Student: The target is an archaeal DUF3782 domain-containing protein: MSIELKEKIIELLEKDREFRYAVAGLIGLDEILKRLDQHDRKFNEIIEEIRDIRKELVGIRSYLDRFSLTLEEEAREVIAGRLRSMGVDIKLTRLVFPELEIDIYGVVGDLCVVGEASTRIGVGVIRSVDEKLSELTSRYPDYIRGRIIKVIYTMWATEDAICEAKKRNIWLLKATEDLTPPTI
The starting minibinder is: SLEEERRELERELDELVDYLASLVQKLKKASGKEAEKIALDIYYAIAAVYSVLKELDEVAEEMARQ

Backbone model:
């Protein structure tokens, strides 16, 4: 690899979050497939297809981790950006009480955003978010406004969890797309 | 039960694996910003796989203690 190309790749890894995560994803795919006890034909084909890209990127995982946000930090950044694009300028923070923790919380005017971040979402997590909102409303009503946006940030959700989120008017999203519509 | 929990995690893993395979097929045909978006989705799907595998290991350890 030429020194100019290597320097450009390093610059992209430092300055472009989407490129950085894409590279980390391709490296991690091989590690995951090797850990599965079950090796069907589909997995082996996936490994073969990404093998050459993987060779160029071996050994940079710890470097990539230094530039990654936590899931909660990413959730708050993405959600705030989406809301800003819809004309809502809101600061999102973690809200912590002795018996209750809310990953994503903010208020502006008559609007209240309450939510959670989780790497993966099954139907049970959808239900628990509604339970947390009920508890927040009951124990700490001064934190609630007239319009409530329920939001869940995730990396992946099961299809039945997406259906459940729609039924409950929960805005379920990833960095790349909304899995259910925003409830603004 | 632990057996029911394991079966649900295995179902989630199967769904994730199929999803990940579909993303790799889409990446093969994509370029530019589309390819970057698909690769980002692959990164997120892999994080979800790690999460499921970790929980499967925890369930297996708990079952071994019984």
């Amino acid at each position: 690899m030429s020194i100019e190309l290597k320097e450009k790749i390093i610059e992209l890894l430092e300055k472009d979050r989407e490129f950085r995560y894409a590279v980390a994803g391709l490296i991690g795919l091989d590690e995951i497939l090797k850990r599965l006890d079950q090796h069907d034909r589909k997995f082996n084909e996936i490994i073969e297809e990404i093998r050459d890209i993987r060779k160029e990127l071996v050994g940079i995982r710890s470097y990539l981790d230094r530039f990654s946000l936590t899931l909660e930090e990413e959730a708050r950044e993405v959600i705030a950006g989406r809301l800003r694009s819809m004309g809502v300028d809101i600061k999102l923070t973690r809200l912590v009480f002795p018996e209750l923790e809310i990953d994503i919380y903010g208020v502006v005017g008559d609007l209240c955003v309450v939510g959670e971040a989780s790497t993966r979402i099954g139907v049970g997590v959808i239900r628990s978010v509604d339970e947390k909102l009920s508890e927040l409303t009951s124990r700490y009503p001064d934190y609630i406004r007239g319009r409530i946006i329920k939001v869940i940030y995730t990396m992946w959700a099961t299809e039945d969890a997406i259906c459940e989120a729609k039924k409950r008017n929960i805005w379920l999203l990833k960095a790349t797309e909304d899995l259910t519509p925003p409830t603004i | 039960s632990l057996e029911e929990e394991r079966r649900e995690l295995e179902r989630e893993l199967d769904e994730l694996v199929d999803y990940l395979a579909s993303l790799v097929q889409k990446l093969k045909k994509a370029s530019g910003k589309e390819a970057e978006k698909i690769a980002l989705d692959i990164y997120y799907a892999i994080a979800a796989v790690y999460s499921v595998l970790k929980e499967l290991d925890e369930v297996a350890e708990e079952m071994a203690r019984q």

Tutor: All structures and effects here come from computation, not experiment.

Student: Would changing the binder's D to M at position 41 and E to A at position 55 tighten or loosen its grip?

Tutor: Loosen it greatly, the prediction says, leaving no reliable placement. D41 forms a salt bridge with the target's K174 and a hydrogen bond with its T176; E55 pairs with its R120. Both replacements remove a useful-looking charge, but either could be responsible. The starting design remains the current lead.

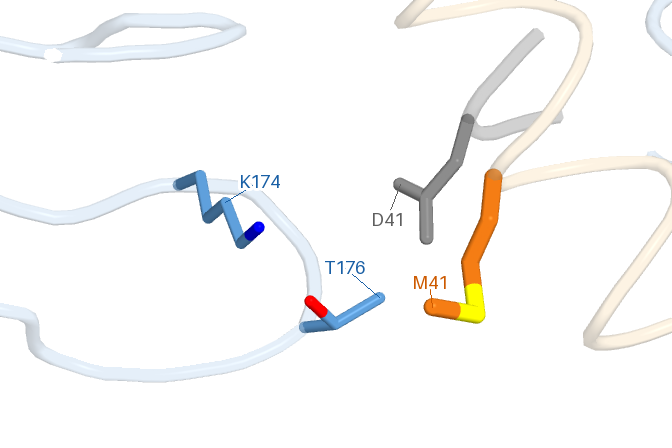
D to M at position 41 near the target's K174 and T176, with the old side chain gray, the new one orange and target residues blue. Each close-up shows one of several predicted models, with close polar atoms joined by dashes; the discussion ignores those that don't recur across predictions.

Student: Does E to Q at position 36 strengthen the hold?

Tutor: No, predicted binding stays roughly level. Glutamine removes a like-charge pairing with the target's D16 but finds no lasting partner. The binder's A48 gains contact with the target's W156, yet the current lead stands.

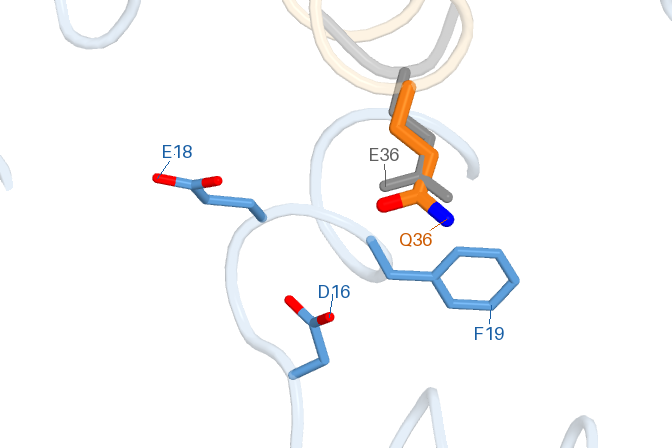
E to Q at position 36, with the target's D16, E18 and F19.

Student: True or false: V to A at position 52 costs some binding.

Tutor: False; it gains predicted binding and becomes the current lead. Both side chains rest against the target's R120 from the second helix. The binder shifts, losing packing against the target's F43 and E49, so contacts alone don't explain the gain. Perhaps alanine fits more easily beside R120.

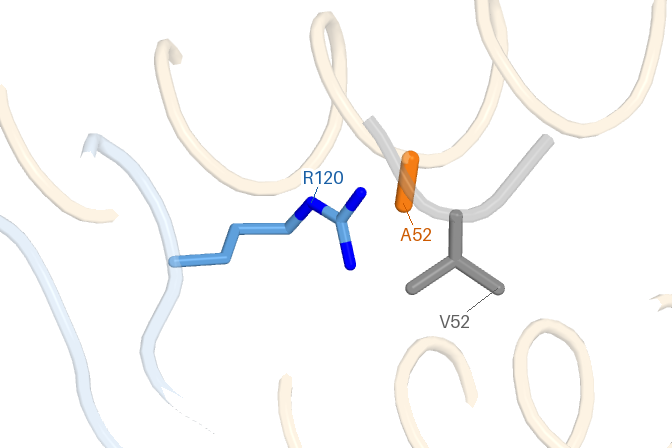
V to A at position 52, with the target's R120.

Student: Is binding impaired by A to I at position 47 with V to T at position 49?

Tutor: No, it's predicted to improve, and both substitutions carry forward. A47 only grazes the target's T119 and M155, whereas the larger isoleucine settles against M155, a suitably nonpolar partner. T49 gives up valine's contact with the target's I32, and the shifted binder brings its L27 against the target's L57. Neither substitution can take sole credit.

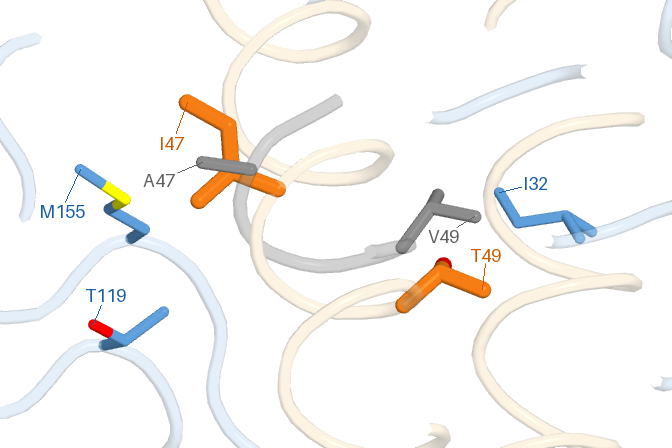
A to I at position 47 and V to T at position 49, with the target's I32, T119 and M155.

Student: Is L to K at position 16 expected to enhance or reduce affinity?

Tutor: Expected to reduce it sharply, with no trustworthy binding arrangement. L16, on the first helix, lies against the target's W156. Lysine probably suits that nonpolar contact poorly, especially with the target's positive R120 nearby.

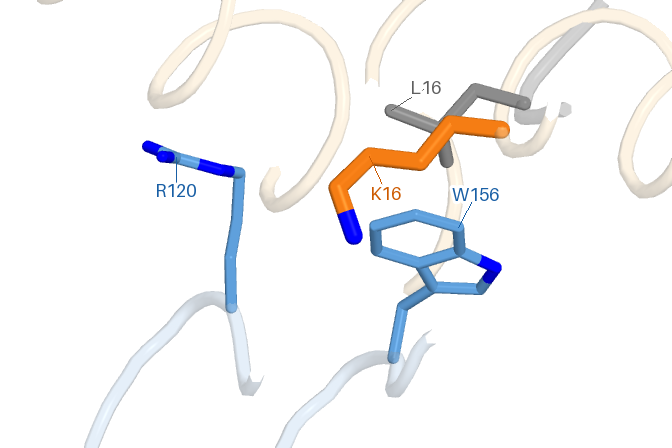
L to K at position 16, overlaid on the earlier pose, with the target's R120 and W156.

Student: Is D to E at position 41 with Y to I at position 44 deleterious?

Tutor: Yes, severely, in the model. E41 keeps the bonds to the target's K174 and T176 but no longer nestles against T176. Y44 touches the target's F67, M155 and A175 and hydrogen-bonds to its E74; isoleucine, shorter and without a hydroxyl, keeps only M155. The binder also shifts, and its E15 leaves the target's T158 and E159.

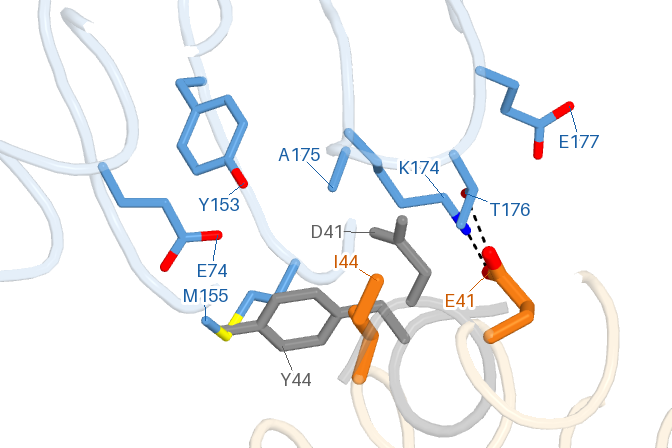
D to E at position 41 and Y to I at position 44, with target residues including E74, M155, K174 and T176.

Student: Would E to P at position 12 with Y to S at position 19 tighten or loosen the grip?

Tutor: Loosen it drastically, by prediction; no convincing complex forms. E12 pairs with the target's R120, Y19 hydrogen-bonds to its K174, and both touch its W156. Proline lacks the charge and may distort the helix, while serine lacks the ring and the reach.

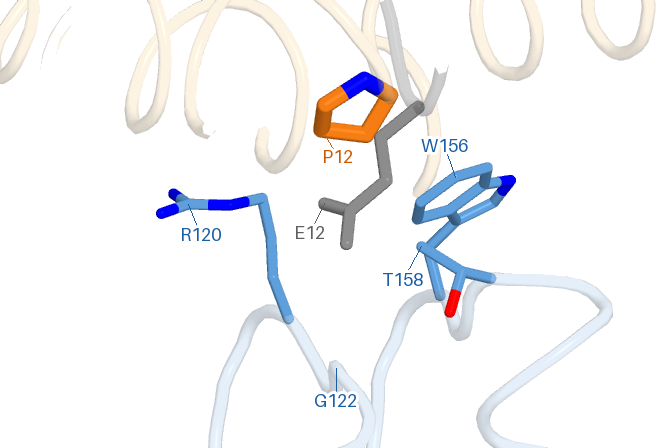
E to P at position 12, with the target's R120, G122, W156 and T158.

Student: Does A to K at position 52 strengthen the hold?

Tutor: No, modelled binding is far weaker and the placement uncertain. Alanine sits against the target's R120, where a long, positive lysine plausibly brings both crowding and repulsion.

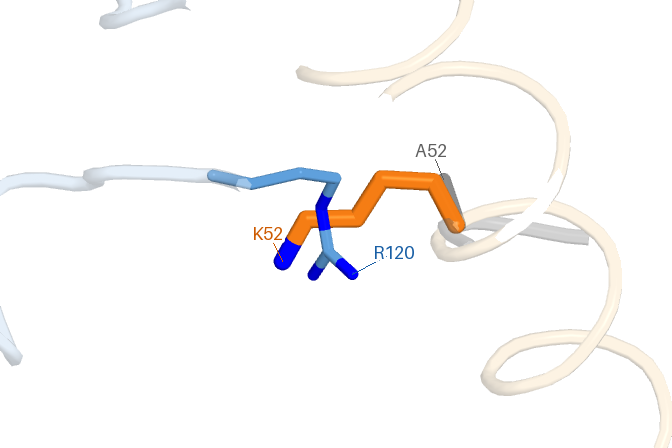
A to K at position 52, overlaid on the earlier pose, with the target's R120.

Student: True or false: Y to L at position 19 with A to Y at position 52 costs binding.

Tutor: True, much predicted binding is lost. L19 still touches the target's W156 but cannot hydrogen-bond to its K174. Y52 reaches both R120 and W156 on the target, yet the binder's E12 loses its salt bridge to R120, and its A48 and S51 lose their packing there. The bulky ring may disturb that cluster.

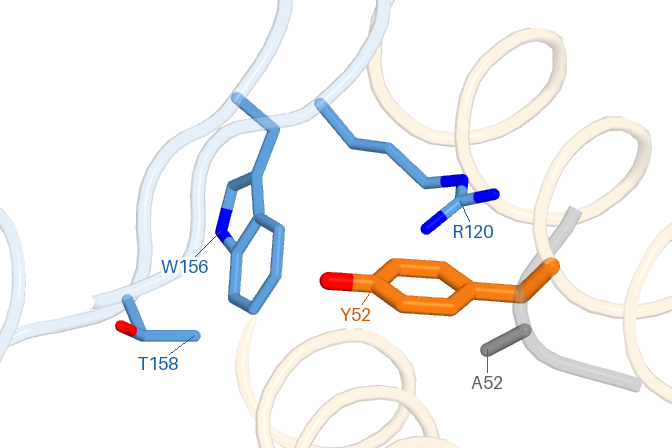
A to Y at position 52, with the target's R120, W156 and T158.

Student: Is binding impaired by L to Y at position 16 with T to L at position 49?

Tutor: Yes, heavily, according to a prediction that yields no dependable pose. Tyrosine may be too large for leucine's place against the target's W156. T49 has no consistent partner to lose, though leucine adds bulk there too.

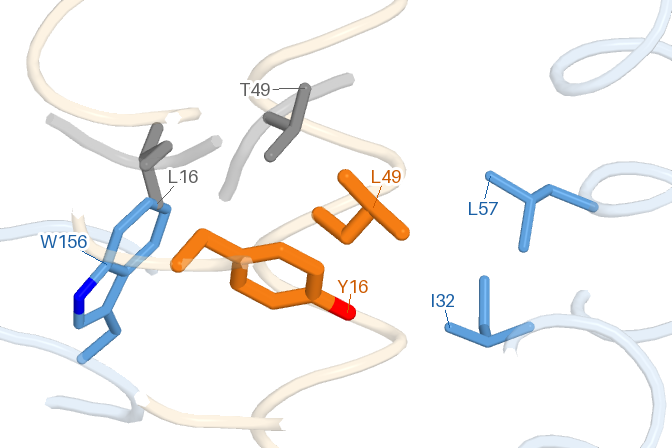
L to Y at position 16 and T to L at position 49, with the target's I32, L57 and W156.

Student: Should L to I at position 16 with Y to I at position 44 raise or lower affinity?

Tutor: It's expected to lower it greatly, leaving the placement unresolved. Isoleucine branches differently from leucine and may fit the target's W156 less well. Alternatively, losing Y44's ring and its bond to the target's E74 could suffice, since the earlier candidate with I44 also fares badly.

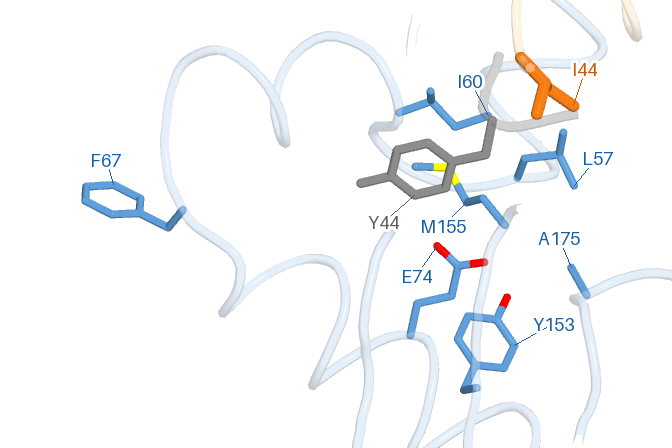
Y to I at position 44, with target residues including F67, E74, M155 and A175.

Student: Is it deleterious to combine A to Y at position 35, E to F at position 36 and D to S at position 41?

Tutor: Yes, strongly, as computed. Y35 only brushes the target's I53, where alanine has no partner. In a shifted pose, position 36 trades the target's I60 and Y63 for its F19 and A22. S41 loses the bonds to the target's K174 and T176, a plausible cause, though not an isolated one.

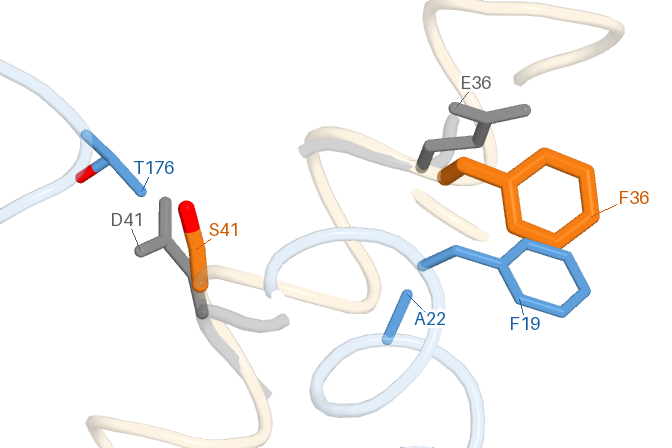
E to F at position 36 and D to S at position 41, with the old binder overlaid on the new pose beside the target's F19, A22 and T176.

Student: Would I to V at position 42 tighten or loosen the grip?

Tutor: Neither, the model suggests, so the current lead keeps I42. The shorter valine loses touch with the target's I50, a contact that apparently contributes little.

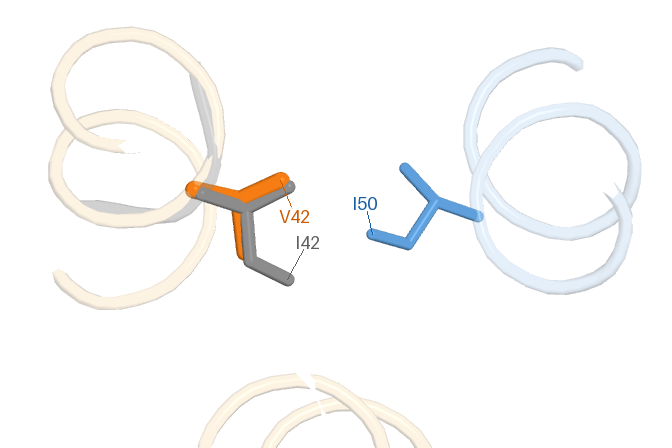
I to V at position 42, with the target's I50.

Student: Do E to D at position 12, D to S at position 14 and A to G at position 35 strengthen the hold?

Tutor: No, predicted binding weakens. The shorter D12 keeps the target's R120 and W156 but misses its T158. Positions 14 and 35 lack stable partners before and after, though glycine may loosen the helix. The binder shifts, its V24 and L27 losing the target's I50, I53 and L57.

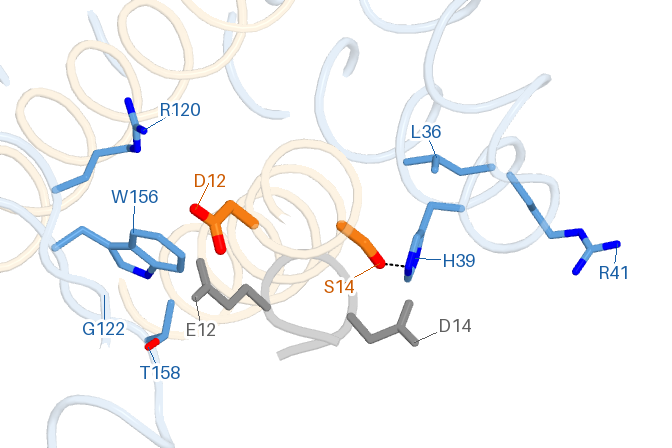
E to D at position 12 and D to S at position 14, with target residues including R41, R120, W156 and T158.

Student: True or false: E to F at position 12 costs binding.

Tutor: True; the predicted loss is large, with no credible pose. Phenylalanine might suit the target's W156 but cannot replace the salt bridge to its R120. This lone substitution suggests that charge or a slimmer shape matters here.

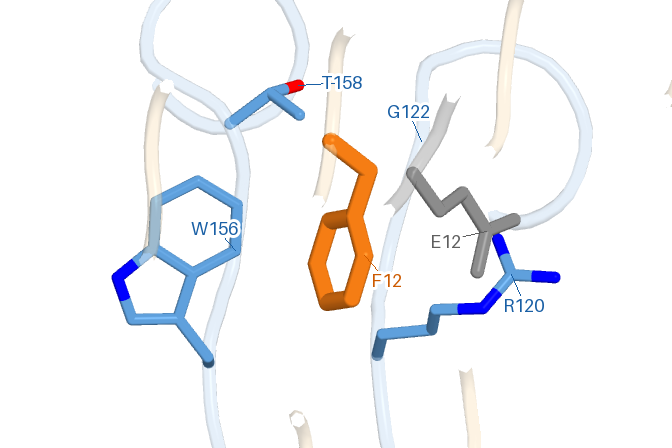
E to F at position 12, with the target's R120, G122, W156 and T158.

Student: Is binding impaired by L to R at position 9, Y to F at position 19 and A to G at position 48?

Tutor: Yes, badly in the prediction, which cannot place the binder reliably. L9 skims the target's R120, which arginine could repel. F19 lacks the hydroxyl that bonds to the target's K174, and G48 lacks the methyl that touches R120. Any of these could contribute.

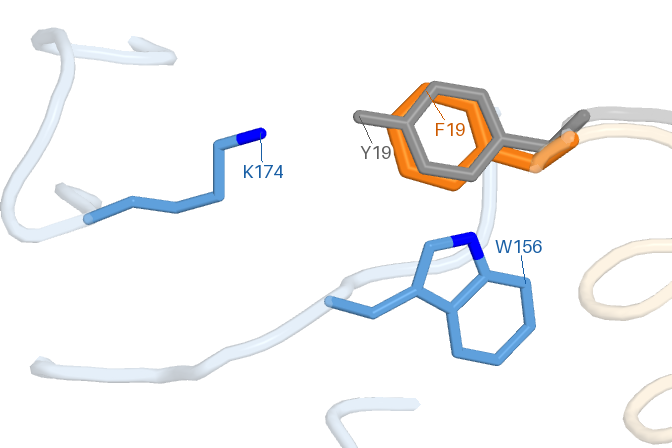
Y to F at position 19, overlaid on the earlier pose, with the target's W156 and K174.

Student: Are V to A at position 17, Y to D at position 50 and E to D at position 55 expected to enhance or reduce affinity?

Tutor: Expected to enhance it, and all carry forward. A17 keeps valine's contact with the target's F43 and adds its K42. Position 50 exchanges contact with the target's E31 for its I32 and a salt bridge to its R35, while D55 retains the pairing with its R120. Packing elsewhere is both gained and lost. The new salt bridge may help, but no candidate isolates it.

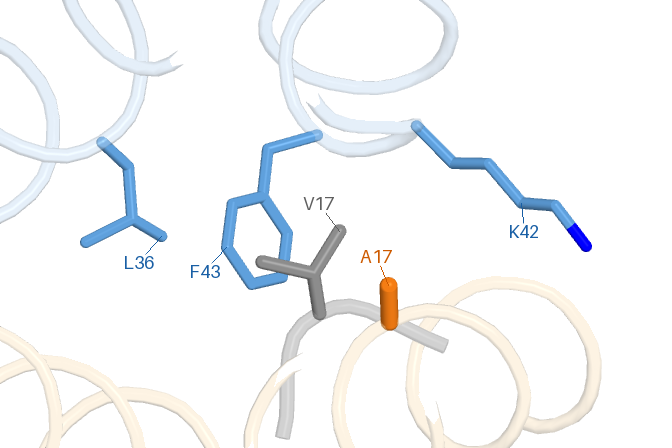
V to A at position 17, with the target's L36, K42 and F43.

Student: Which design comes out best?

Tutor: That last candidate, with far better predicted binding than the start: SLEEERRELERELDELADYLASLVQKLKKASGKEAEKIALDIYYAIIATDSALKDLDEVAEEMARQ

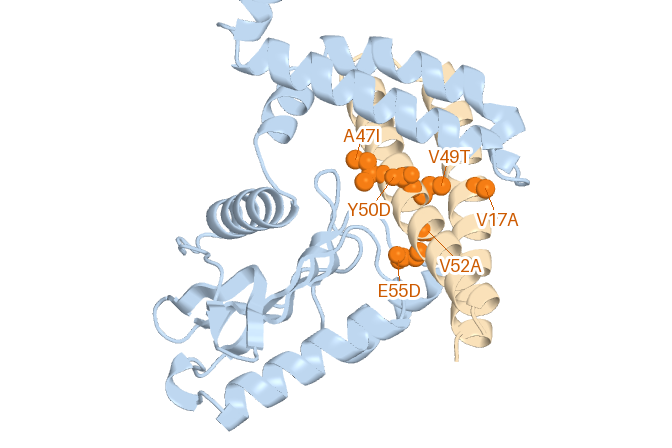
The final complex, with the target pale blue, the binder pale orange and side chains differing from the start as orange spheres.

Student: What does this target want from a binder?

Tutor: The predictions favor acidic binder residues facing the target's positive ones: E12 and D55 at R120, D41 at K174 and D50 at R35. They favor L16 and Y19 against the target's W156, Y44 and I47 against its M155, with the tyrosine hydroxyls reaching its K174 and E74, and a small alanine at position 52. The best evidence is at positions 12, 16 and 52, which are tested singly; most other preferences rest on combined substitutions.

Binder positions 36 and 42 tolerate conservative changes. The predictions discourage lysine at 16 or 52, phenylalanine at 12 and, less certainly, other bulky additions around the target's R120 and W156 or replacements of the binder's Y19, D41 and Y44.